# Swapping side chains on an antibody against a lipoyl-binding domain

The target is a bacterial lipoyl-binding domain-containing protein, or possibly one domain of it: MPIVAETAGTLWKIIAAPGAAQARDATLVIIESMKMEIPVEAPADGYVVEYRVTEGELVEEGQVLALYIPAD

The starting antibody Fv, numbered sequentially along each chain: VH: EVQLQESGPGLVKPGGSLSLSCAASGFTFSDYGMSWVRQTPERGLEWVAYISWNGTTYYAPSTVKGRFTVSRDNAKNTLYLQMNSLTSEDTAVYYCAAGDFDLGLSFQYWGQGTLVTVSS VL: DIQMTQSPASLSASVGDRVTITCRASENIRDYLAWYQQKPGKSPKLLVYNADELEEGVPSRFSGSGSGTDFSLTISSLQPEDFATYYCQHWDPKSFTFGSGTKLEIK

Structure prediction before any mutation:
Amino acid sequence: MPIVAETAGTLWKIIAAPGAAQARDATLVIIESMKMEIPVEAPADGYVVEYRVTEGELVEEGQVLALYIPAD
Amino acid sequence: EVQLQESGPGLVKPGGSLSLSCAASGFTFSDYGMSWVRQTPERGLEWVAYISWNGTTYYAPSTVKGRFTVSRDNAKNTLYLQMNSLTSEDTAVYYCAAGDFDLGLSFQYWGQGTLVTVSS
Amino acid sequence: DIQMTQSPASLSASVGDRVTITCRASENIRDYLAWYQQKPGKSPKLLVYNADELEEGVPSRFSGSGSGTDFSLTISSLQPEDFATYYCQHWDPKSFTFGSGTKLEIK
């Protein structure tokens, strides 16, 4: 499933390593918007397959950030 | 027109090493994930390795862990597979394949395959 | 690891027949499944991705269905060029797995 940005900003940090197991609500990436750090969280247990963005990139609301595979 | 072309066929003795390459043209190579898939009549299609557009790698756990390394050079539009400690079970036709994110990593483009033979 | 059980292993059919090939996953893979066609001496060709999405340029007589663990590829009216081996594939990088194939032969 795609992970999308809910707000525009700068992709500040990628936290979740691709392939690593993530629990629901784990922080995947952090978007910096208006000097605030806004975490993008895992929607379910699962893992990131790959990112579609790099650190420092400007992102728009609704932009796809990563491909995510939820666990059962 | 899209083309993926694997390096020519290889013959190697057990325990040996071989490097494969795959030259890509006709699409934006740096936008695609790349994979190696091999095939024998007995085992059919068998995934070997995947590398994302920016270098994240995944390997088939039972087949290649520790012996094979996938890499890519986006400036040269080339995918690589380094194979070490080869055994007769590694004899197969090796395909280069490309997939994009919209296809859910399904492989849209395939090379013609190259035969790797591991024999005494 | 996820196992993909494909059936039948071989099938004989006539031009014009409706054919269904099945694939079963050992656990829920949602719709993360593709179908490929392969003719002798050729590389695989993608037919269907995400279980039911037809790849561009693939004839509409091909269709995929299913979700979870049970999936099917149907050819509504076989053509001479459809005699080939068909593979299903689960596309999770931690368990990319192909089915063992179904060889479709002319009767």

Every structure and binding effect here, however plausible, is computed rather than measured.

## 1. Light-chain E55F

Light-chain E55F is computed to be favorable, and this mutant becomes the reference. Position 55 lies in CDR-L2, where neither the glutamate nor the phenylalanine keeps up any contact with the target. Trading a negative charge for an aromatic ring might influence neighboring loops, but the contacts do not explain the gain.

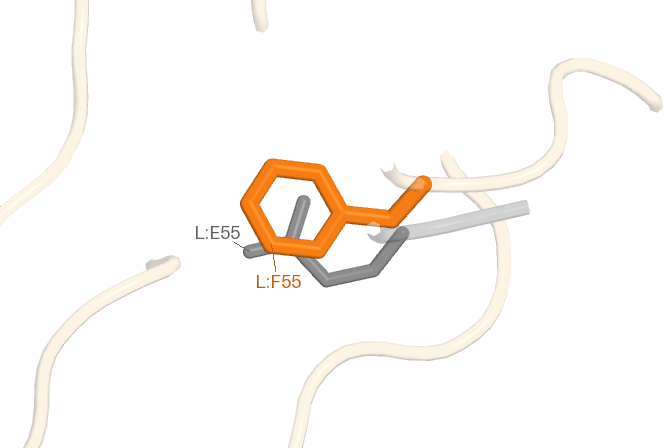
Light-chain E55F, with no target residue near enough to draw; close-ups show the old side chain in gray, the new one in orange and target residues in blue. Only one of the repeated predictions is pictured each time, with dashes for its possible hydrogen bonds; some don't hold up in repeat predictions, and the text doesn't count them.

## 2. Heavy-chain L105F

With heavy-chain L105F, predicted affinity falls sharply. The CDR-H3 leucine only grazes the target's V49 and E50, and with phenylalanine there the complex cannot be modelled reliably. So faint a contact hardly explains the loss, though the larger ring may not fit among its present neighbors. The reference keeps its leucine.

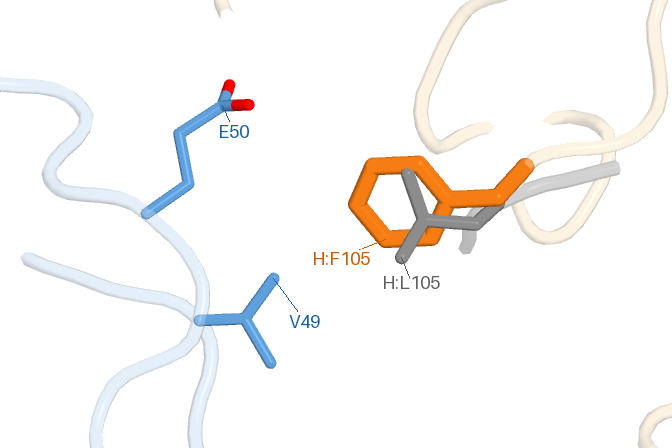
Heavy-chain L105F beside the target's V49 and E50.

## 3. Light-chain Y32I

Light-chain Y32I is expected to hurt a great deal, and it is dropped. In the reference, this CDR-L1 tyrosine rests against the target's I69, while the mutant has no dependable binding arrangement. Isoleucine is hydrophobic too, but it is shorter and branches near the backbone, so it probably cannot replace the ring's broad face.

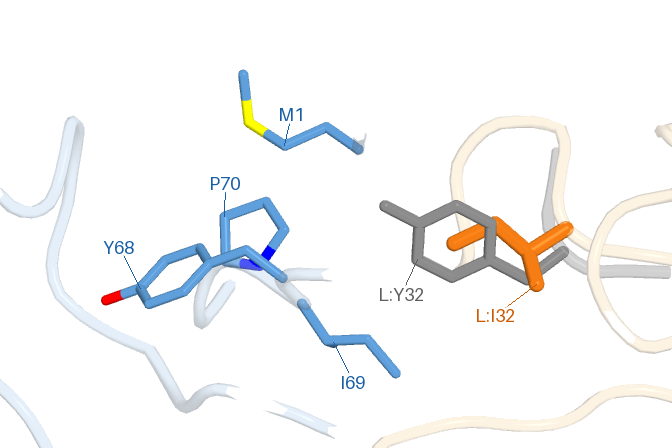
Light-chain Y32I laid onto the reference pose, with the target's M1, Y68, I69 and P70.

## 4. Heavy-chain T56I + F101W + L105F + light-chain W91L

Heavy-chain T56I + F101W + L105F + light-chain W91L improves predicted binding, and all four swaps enter the reference.

In CDR-H2, heavy-chain I56 meets the target's P18 as the threonine did, now with a wholly nonpolar surface. In CDR-H3, W101 keeps the phenylalanine's contacts with the target's V64 and L67 but gives up E50, R52 and A66. Heavy-chain F105 settles against the target's V49, L67 and I69, a hydrophobic strand surface that the leucine hardly reached. In CDR-L3, position 91 goes from brushing the target's L67 to brushing I69.

Elsewhere, light-chain P93 picks up the target's I69 while light-chain D92 loses it, and heavy-chain W53 leaves the target's T54.

L105F was very unfavorable alone, so its effect evidently depends on its surroundings. Shrinking light-chain W91 may make room for the ring, but no single swap can be credited with the gain.

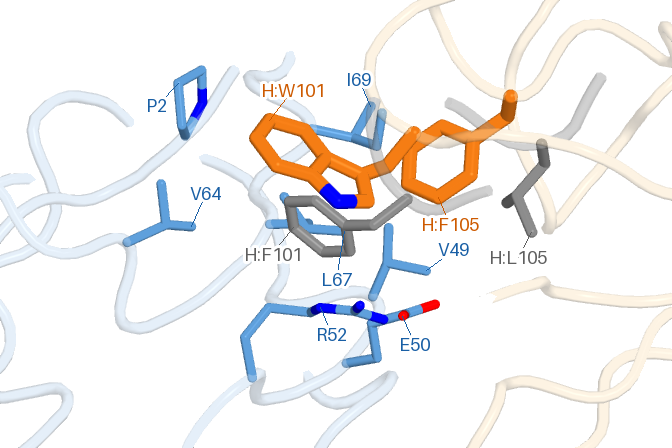
Heavy-chain F101W and L105F with the target's P2, V49, E50, R52, V64, L67 and I69.

## 5. Light-chain N28L

Predicted binding is essentially unchanged by light-chain N28L. The CDR-L1 asparagine lies against D72, the last residue of the target, whereas leucine finds no lasting partner. This peripheral contact appears to contribute little, and the reference stays as it is.

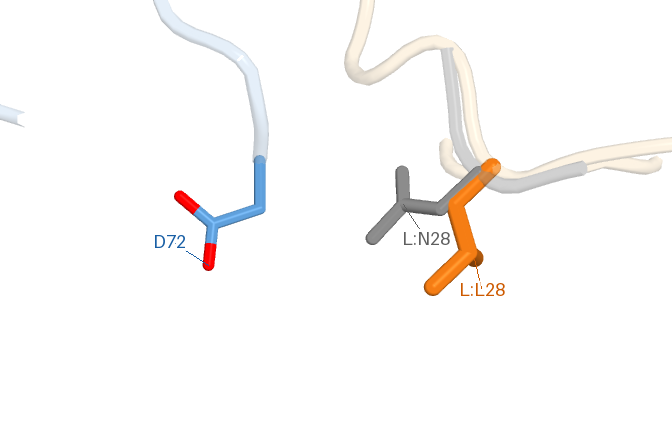
Light-chain N28L near the target's D72.

## 6. Heavy-chain Y50H + W101I + light-chain P93F + K94V

Heavy-chain Y50H + W101I + light-chain P93F + K94V is far inferior by the score and is set aside. No trustworthy complex emerges, so only the old contacts can guide us.

Heavy-chain Y50, in CDR-H2, hydrogen-bonds to the target's E50, and W101 covers the target's V64 and L67. In CDR-L3, light-chain P93 sits against the target's V49 and I69, while K94 bonds to the target's G19 backbone and Y47. The swaps shorten three side chains and replace a rigid proline with a bulky ring. Any of them could be responsible.

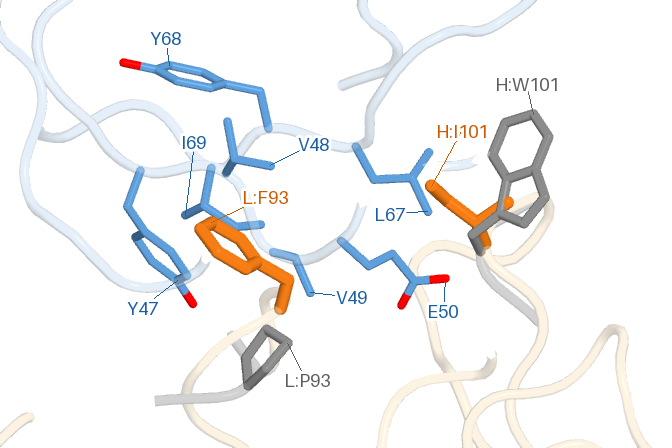
Heavy-chain W101I and light-chain P93F laid onto the reference pose, with the target's Y47 to E50 and L67 to I69.

## 7. Light-chain Y32N

Light-chain Y32N reduces predicted binding and is not kept. The tyrosine now spans the target's I69 and P70, and asparagine holds on to neither. Nearby, light-chain R30 loses its hydrogen bond to the backbone of the target's A71. Since both a nonpolar and a polar replacement fare worse, the ring's size and flat shape seem to be what matter.

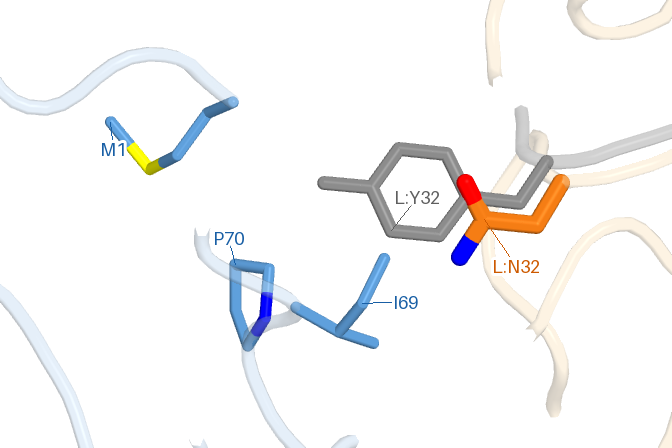
Light-chain Y32N with the target's M1, I69 and P70.

## 8. Heavy-chain Y58E + F105L + light-chain N28T + R30S

The combination heavy-chain Y58E + F105L + light-chain N28T + R30S is computed to be strongly unfavorable, so the reference stands.

Heavy-chain Y58, in CDR-H2, nestles against the target's G19, Y47 and V49 and hydrogen-bonds to the V49 backbone. Glutamate would bring a negative charge to that snug site. The other swaps shrink heavy-chain F105 over the hydrophobic patch and alter the light-chain residues that meet the target's P70, A71 and D72. The mutant's placement is too uncertain to show which loss matters most.

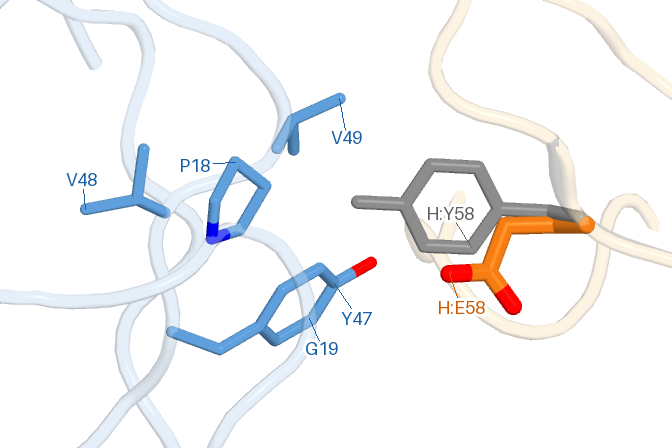
Heavy-chain Y58E laid onto the reference pose, with the target's P18, G19, Y47, V48 and V49.

## 9. Light-chain D92T

Predicted affinity drops steeply with light-chain D92T, which is discarded. The CDR-L3 aspartate touches the target's Y47 and hydrogen-bonds to it, and with threonine the antibody finds no convincing position. A carboxylate is a good acceptor for a tyrosine hydroxyl, and the shorter, neutral threonine probably cannot reproduce that bond.

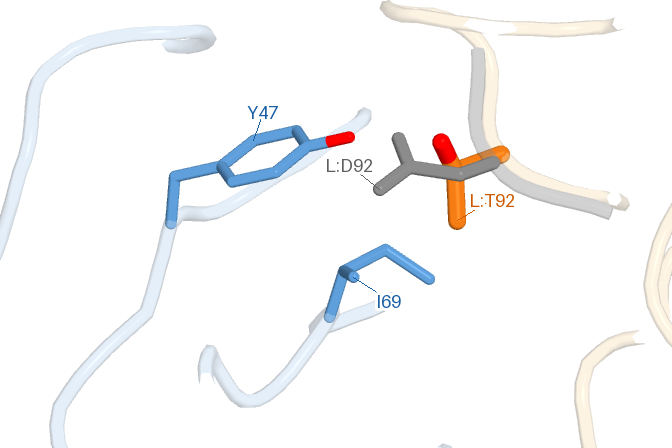
Light-chain D92T with the target's Y47 and I69.

## 10. Heavy-chain W53Y + Y58L + F105W + light-chain N28R

Heavy-chain W53Y + Y58L + F105W + light-chain N28R is expected to hurt badly, and none of these swaps is retained.

Heavy-chain W53, in CDR-H2, bonds to the backbone of the target's Y51 and leans on R52, and tyrosine would offer its donor from a different position. Leucine at heavy-chain 58 has no hydroxyl for the target's V49 backbone, while tryptophan at 105 might crowd the hydrophobic patch. Light-chain R28 could in principle pair with the target's D72. Without a reliable model of the complex, these effects cannot be separated.

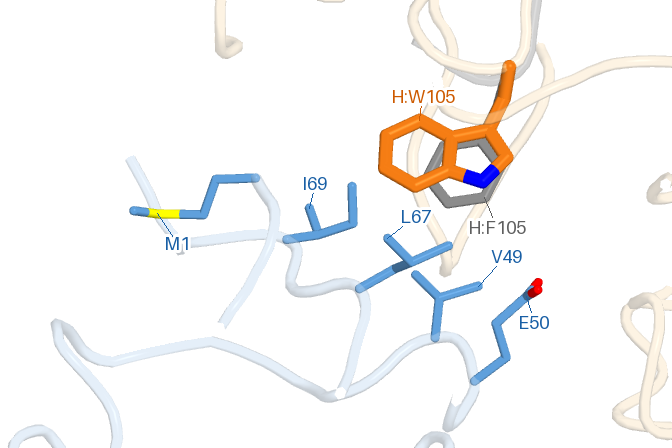
Heavy-chain F105W laid onto the reference pose, with the target's M1, V49, E50, L67 and I69.

## 11. Heavy-chain Y58R

On its own, heavy-chain Y58R greatly reduces predicted binding and leaves no well-defined complex. Arginine can donate hydrogen bonds, but it is flexible and charged. The tyrosine both fits against the target's G19, Y47 and V49 and reaches the V49 backbone, so the site likely needs a ring and a precisely placed hydroxyl together. Y58 stays.

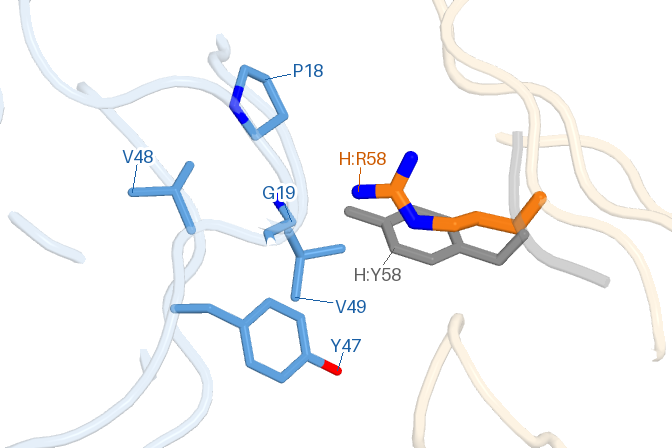
Heavy-chain Y58R with the target's P18, G19, Y47, V48 and V49.

## 12. Light-chain L91K

By the score, light-chain L91K is much inferior to the reference and goes no further. The leucine only skims the target's I69, yet the lysine mutant cannot be placed with any certainty. Direct contacts say little here. One possibility is that a charge is poorly tolerated so near the hydrophobic center of the interface.

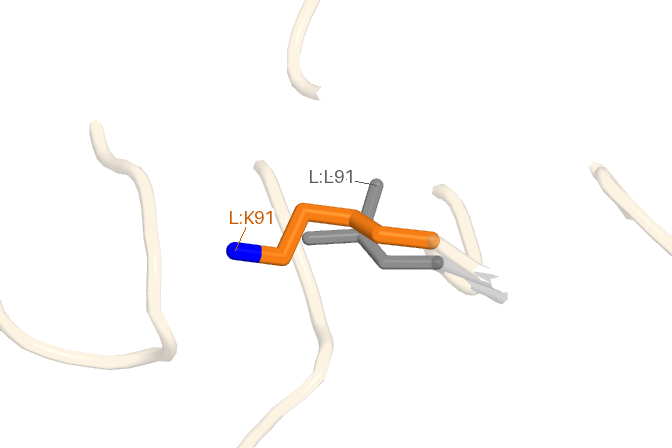
Light-chain L91K, with no target residue near enough to draw.

## 13. Heavy-chain N54L

Heavy-chain N54L is computed to be unfavorable, so the asparagine remains. Both side chains at this CDR-H2 position make only glancing contact with the target's Y51. Heavy-chain W101 gains contact with the target's R52, while light-chain R30 loses its bond to the target's A71 backbone. Asparagine often stabilizes tight turns and may do so here, but the contacts give no clear cause.

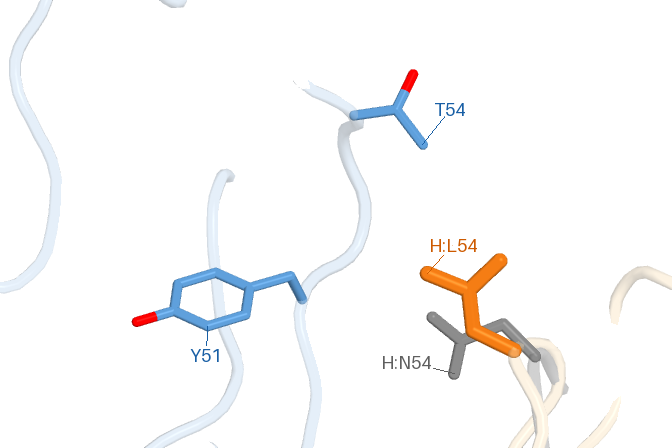
Heavy-chain N54L with the target's Y51 and T54.

## 14. Light-chain K94T

Light-chain K94T sends predicted affinity far down, and the reference keeps its lysine. That residue lies along the target's G19 and Y47, bonding to the G19 backbone and, through its own backbone, to Y47. The threonine mutant yields no credible complex. A short, branched side chain probably lacks the reach, which would also fit the valine in mutant 6.

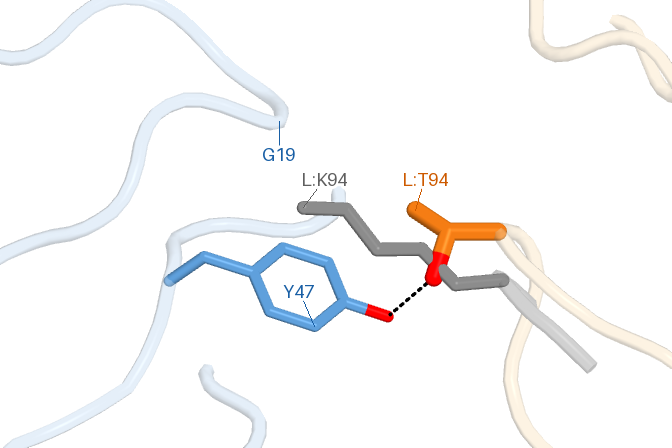
Light-chain K94T with the target's G19 and Y47.

## 15. Heavy-chain G99A

Heavy-chain G99A is expected to help, and it joins the reference. Neither glycine nor alanine at this CDR-H3 position has a persistent contact with the target, so the interface offers no direct explanation. Alanine restricts backbone motion and might steady the loop that presents heavy-chain W101 and F105.

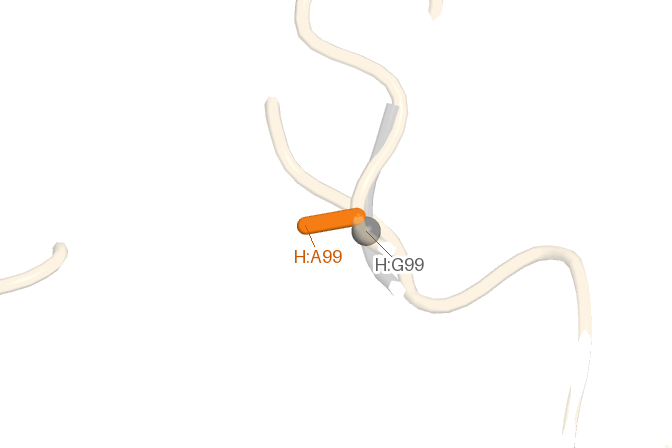
Heavy-chain G99A, with no target residue near enough to draw.

## 16. Heavy-chain D31S + Y58W + F105S + light-chain P93L

For heavy-chain D31S + Y58W + F105S + light-chain P93L, predicted binding is heavily reduced, and the reference is retained.

Heavy-chain D31, in CDR-H1, bonds to the target's R52 through its backbone, which serine could in principle preserve. Heavy-chain Y58 now bonds to the backbone of the target's G19, V48 and V49, and tryptophan lacks its hydroxyl. Serine at heavy-chain 105 removes the ring from the target's V49 and L67, while leucine replaces the light-chain proline against V49 and I69. The resulting model is too doubtful to single out a cause.

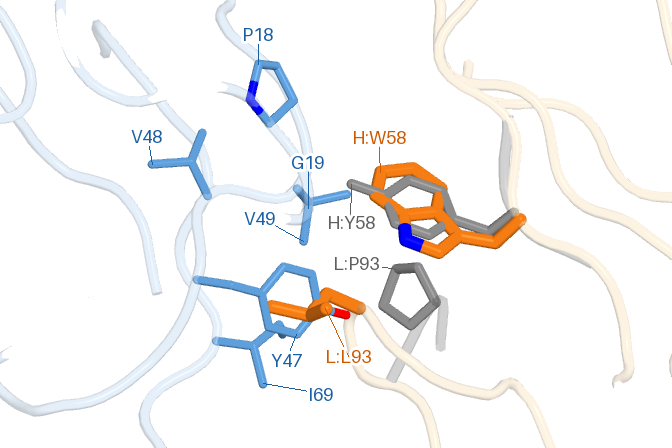
Heavy-chain Y58W and light-chain P93L laid onto the reference pose, with the target's P18, G19, Y47, V48, V49 and I69.

## 17. Heavy-chain W53F

Predicted affinity falls with heavy-chain W53F, which is not adopted. Phenylalanine still meets the target's R52 and also touches E50, but it has no ring NH to bond to the target's Y51 backbone. Heavy-chain Y50 loses its hydrogen bond to the target's E50 as well. Aromatic contact alone apparently does not make up for those polar links.

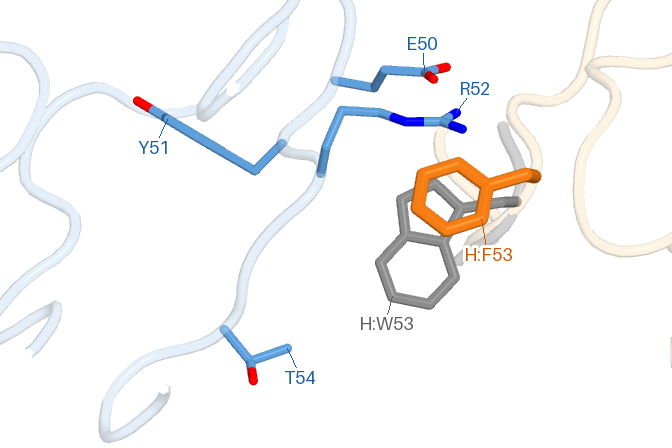
Heavy-chain W53F with the target's E50, Y51, R52 and T54.

## The resulting design

The best design is mutant 15, carrying heavy-chain T56I + G99A + F101W + L105F + light-chain E55F + W91L. Its predicted binding is far better than that of the starting antibody, although confidence in the modelled interface is only moderate.

Its sequence: VH: EVQLQESGPGLVKPGGSLSLSCAASGFTFSDYGMSWVRQTPERGLEWVAYISWNGITYYAPSTVKGRFTVSRDNAKNTLYLQMNSLTSEDTAVYYCAAADWDLGFSFQYWGQGTLVTVSS VL: DIQMTQSPASLSASVGDRVTITCRASENIRDYLAWYQQKPGKSPKLLVYNADELFEGVPSRFSGSGSGTDFSLTISSLQPEDFATYYCQHLDPKSFTFGSGTKLEIK

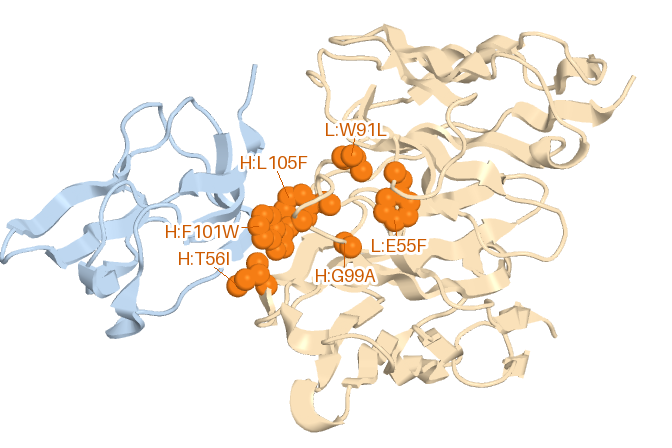
The final complex, with the target in pale blue, the antibody in pale orange and side chains that differ from the start as orange spheres.

## What this target wants from a binder

The predictions favor nonpolar cover over the target's V49, V64, L67, I69 and P70. Heavy-chain W101 and F105 and light-chain Y32 and P93 supply it, with heavy-chain I56 meeting the target's P18 to one side. Light-chain 32 prefers its aromatic ring, while heavy-chain F105 is favored only alongside accompanying swaps.

Around that patch, the models favor well-placed hydrogen bonds. Tyrosine at heavy-chain 58 and lysine at light-chain 94 reach the target's backbone around G19. Aspartate at light-chain 92 pairs with the target's Y47, tryptophan at heavy-chain 53 with the target's Y51 backbone, and heavy-chain Y50 with the target's E50. Light-chain R30 forms a salt bridge with the target's D72, though its value is never tested alone.

Away from direct contact, alanine at heavy-chain 99 and phenylalanine at light-chain 55 are favored for reasons that remain unclear, and light-chain 28 tolerates leucine. The predictions argue against lysine at light-chain 91, leucine at heavy-chain 54, smaller side chains at light-chain 32, 92 and 94, and giving up the hydrogen-bonding rings at heavy-chain 53 and 58.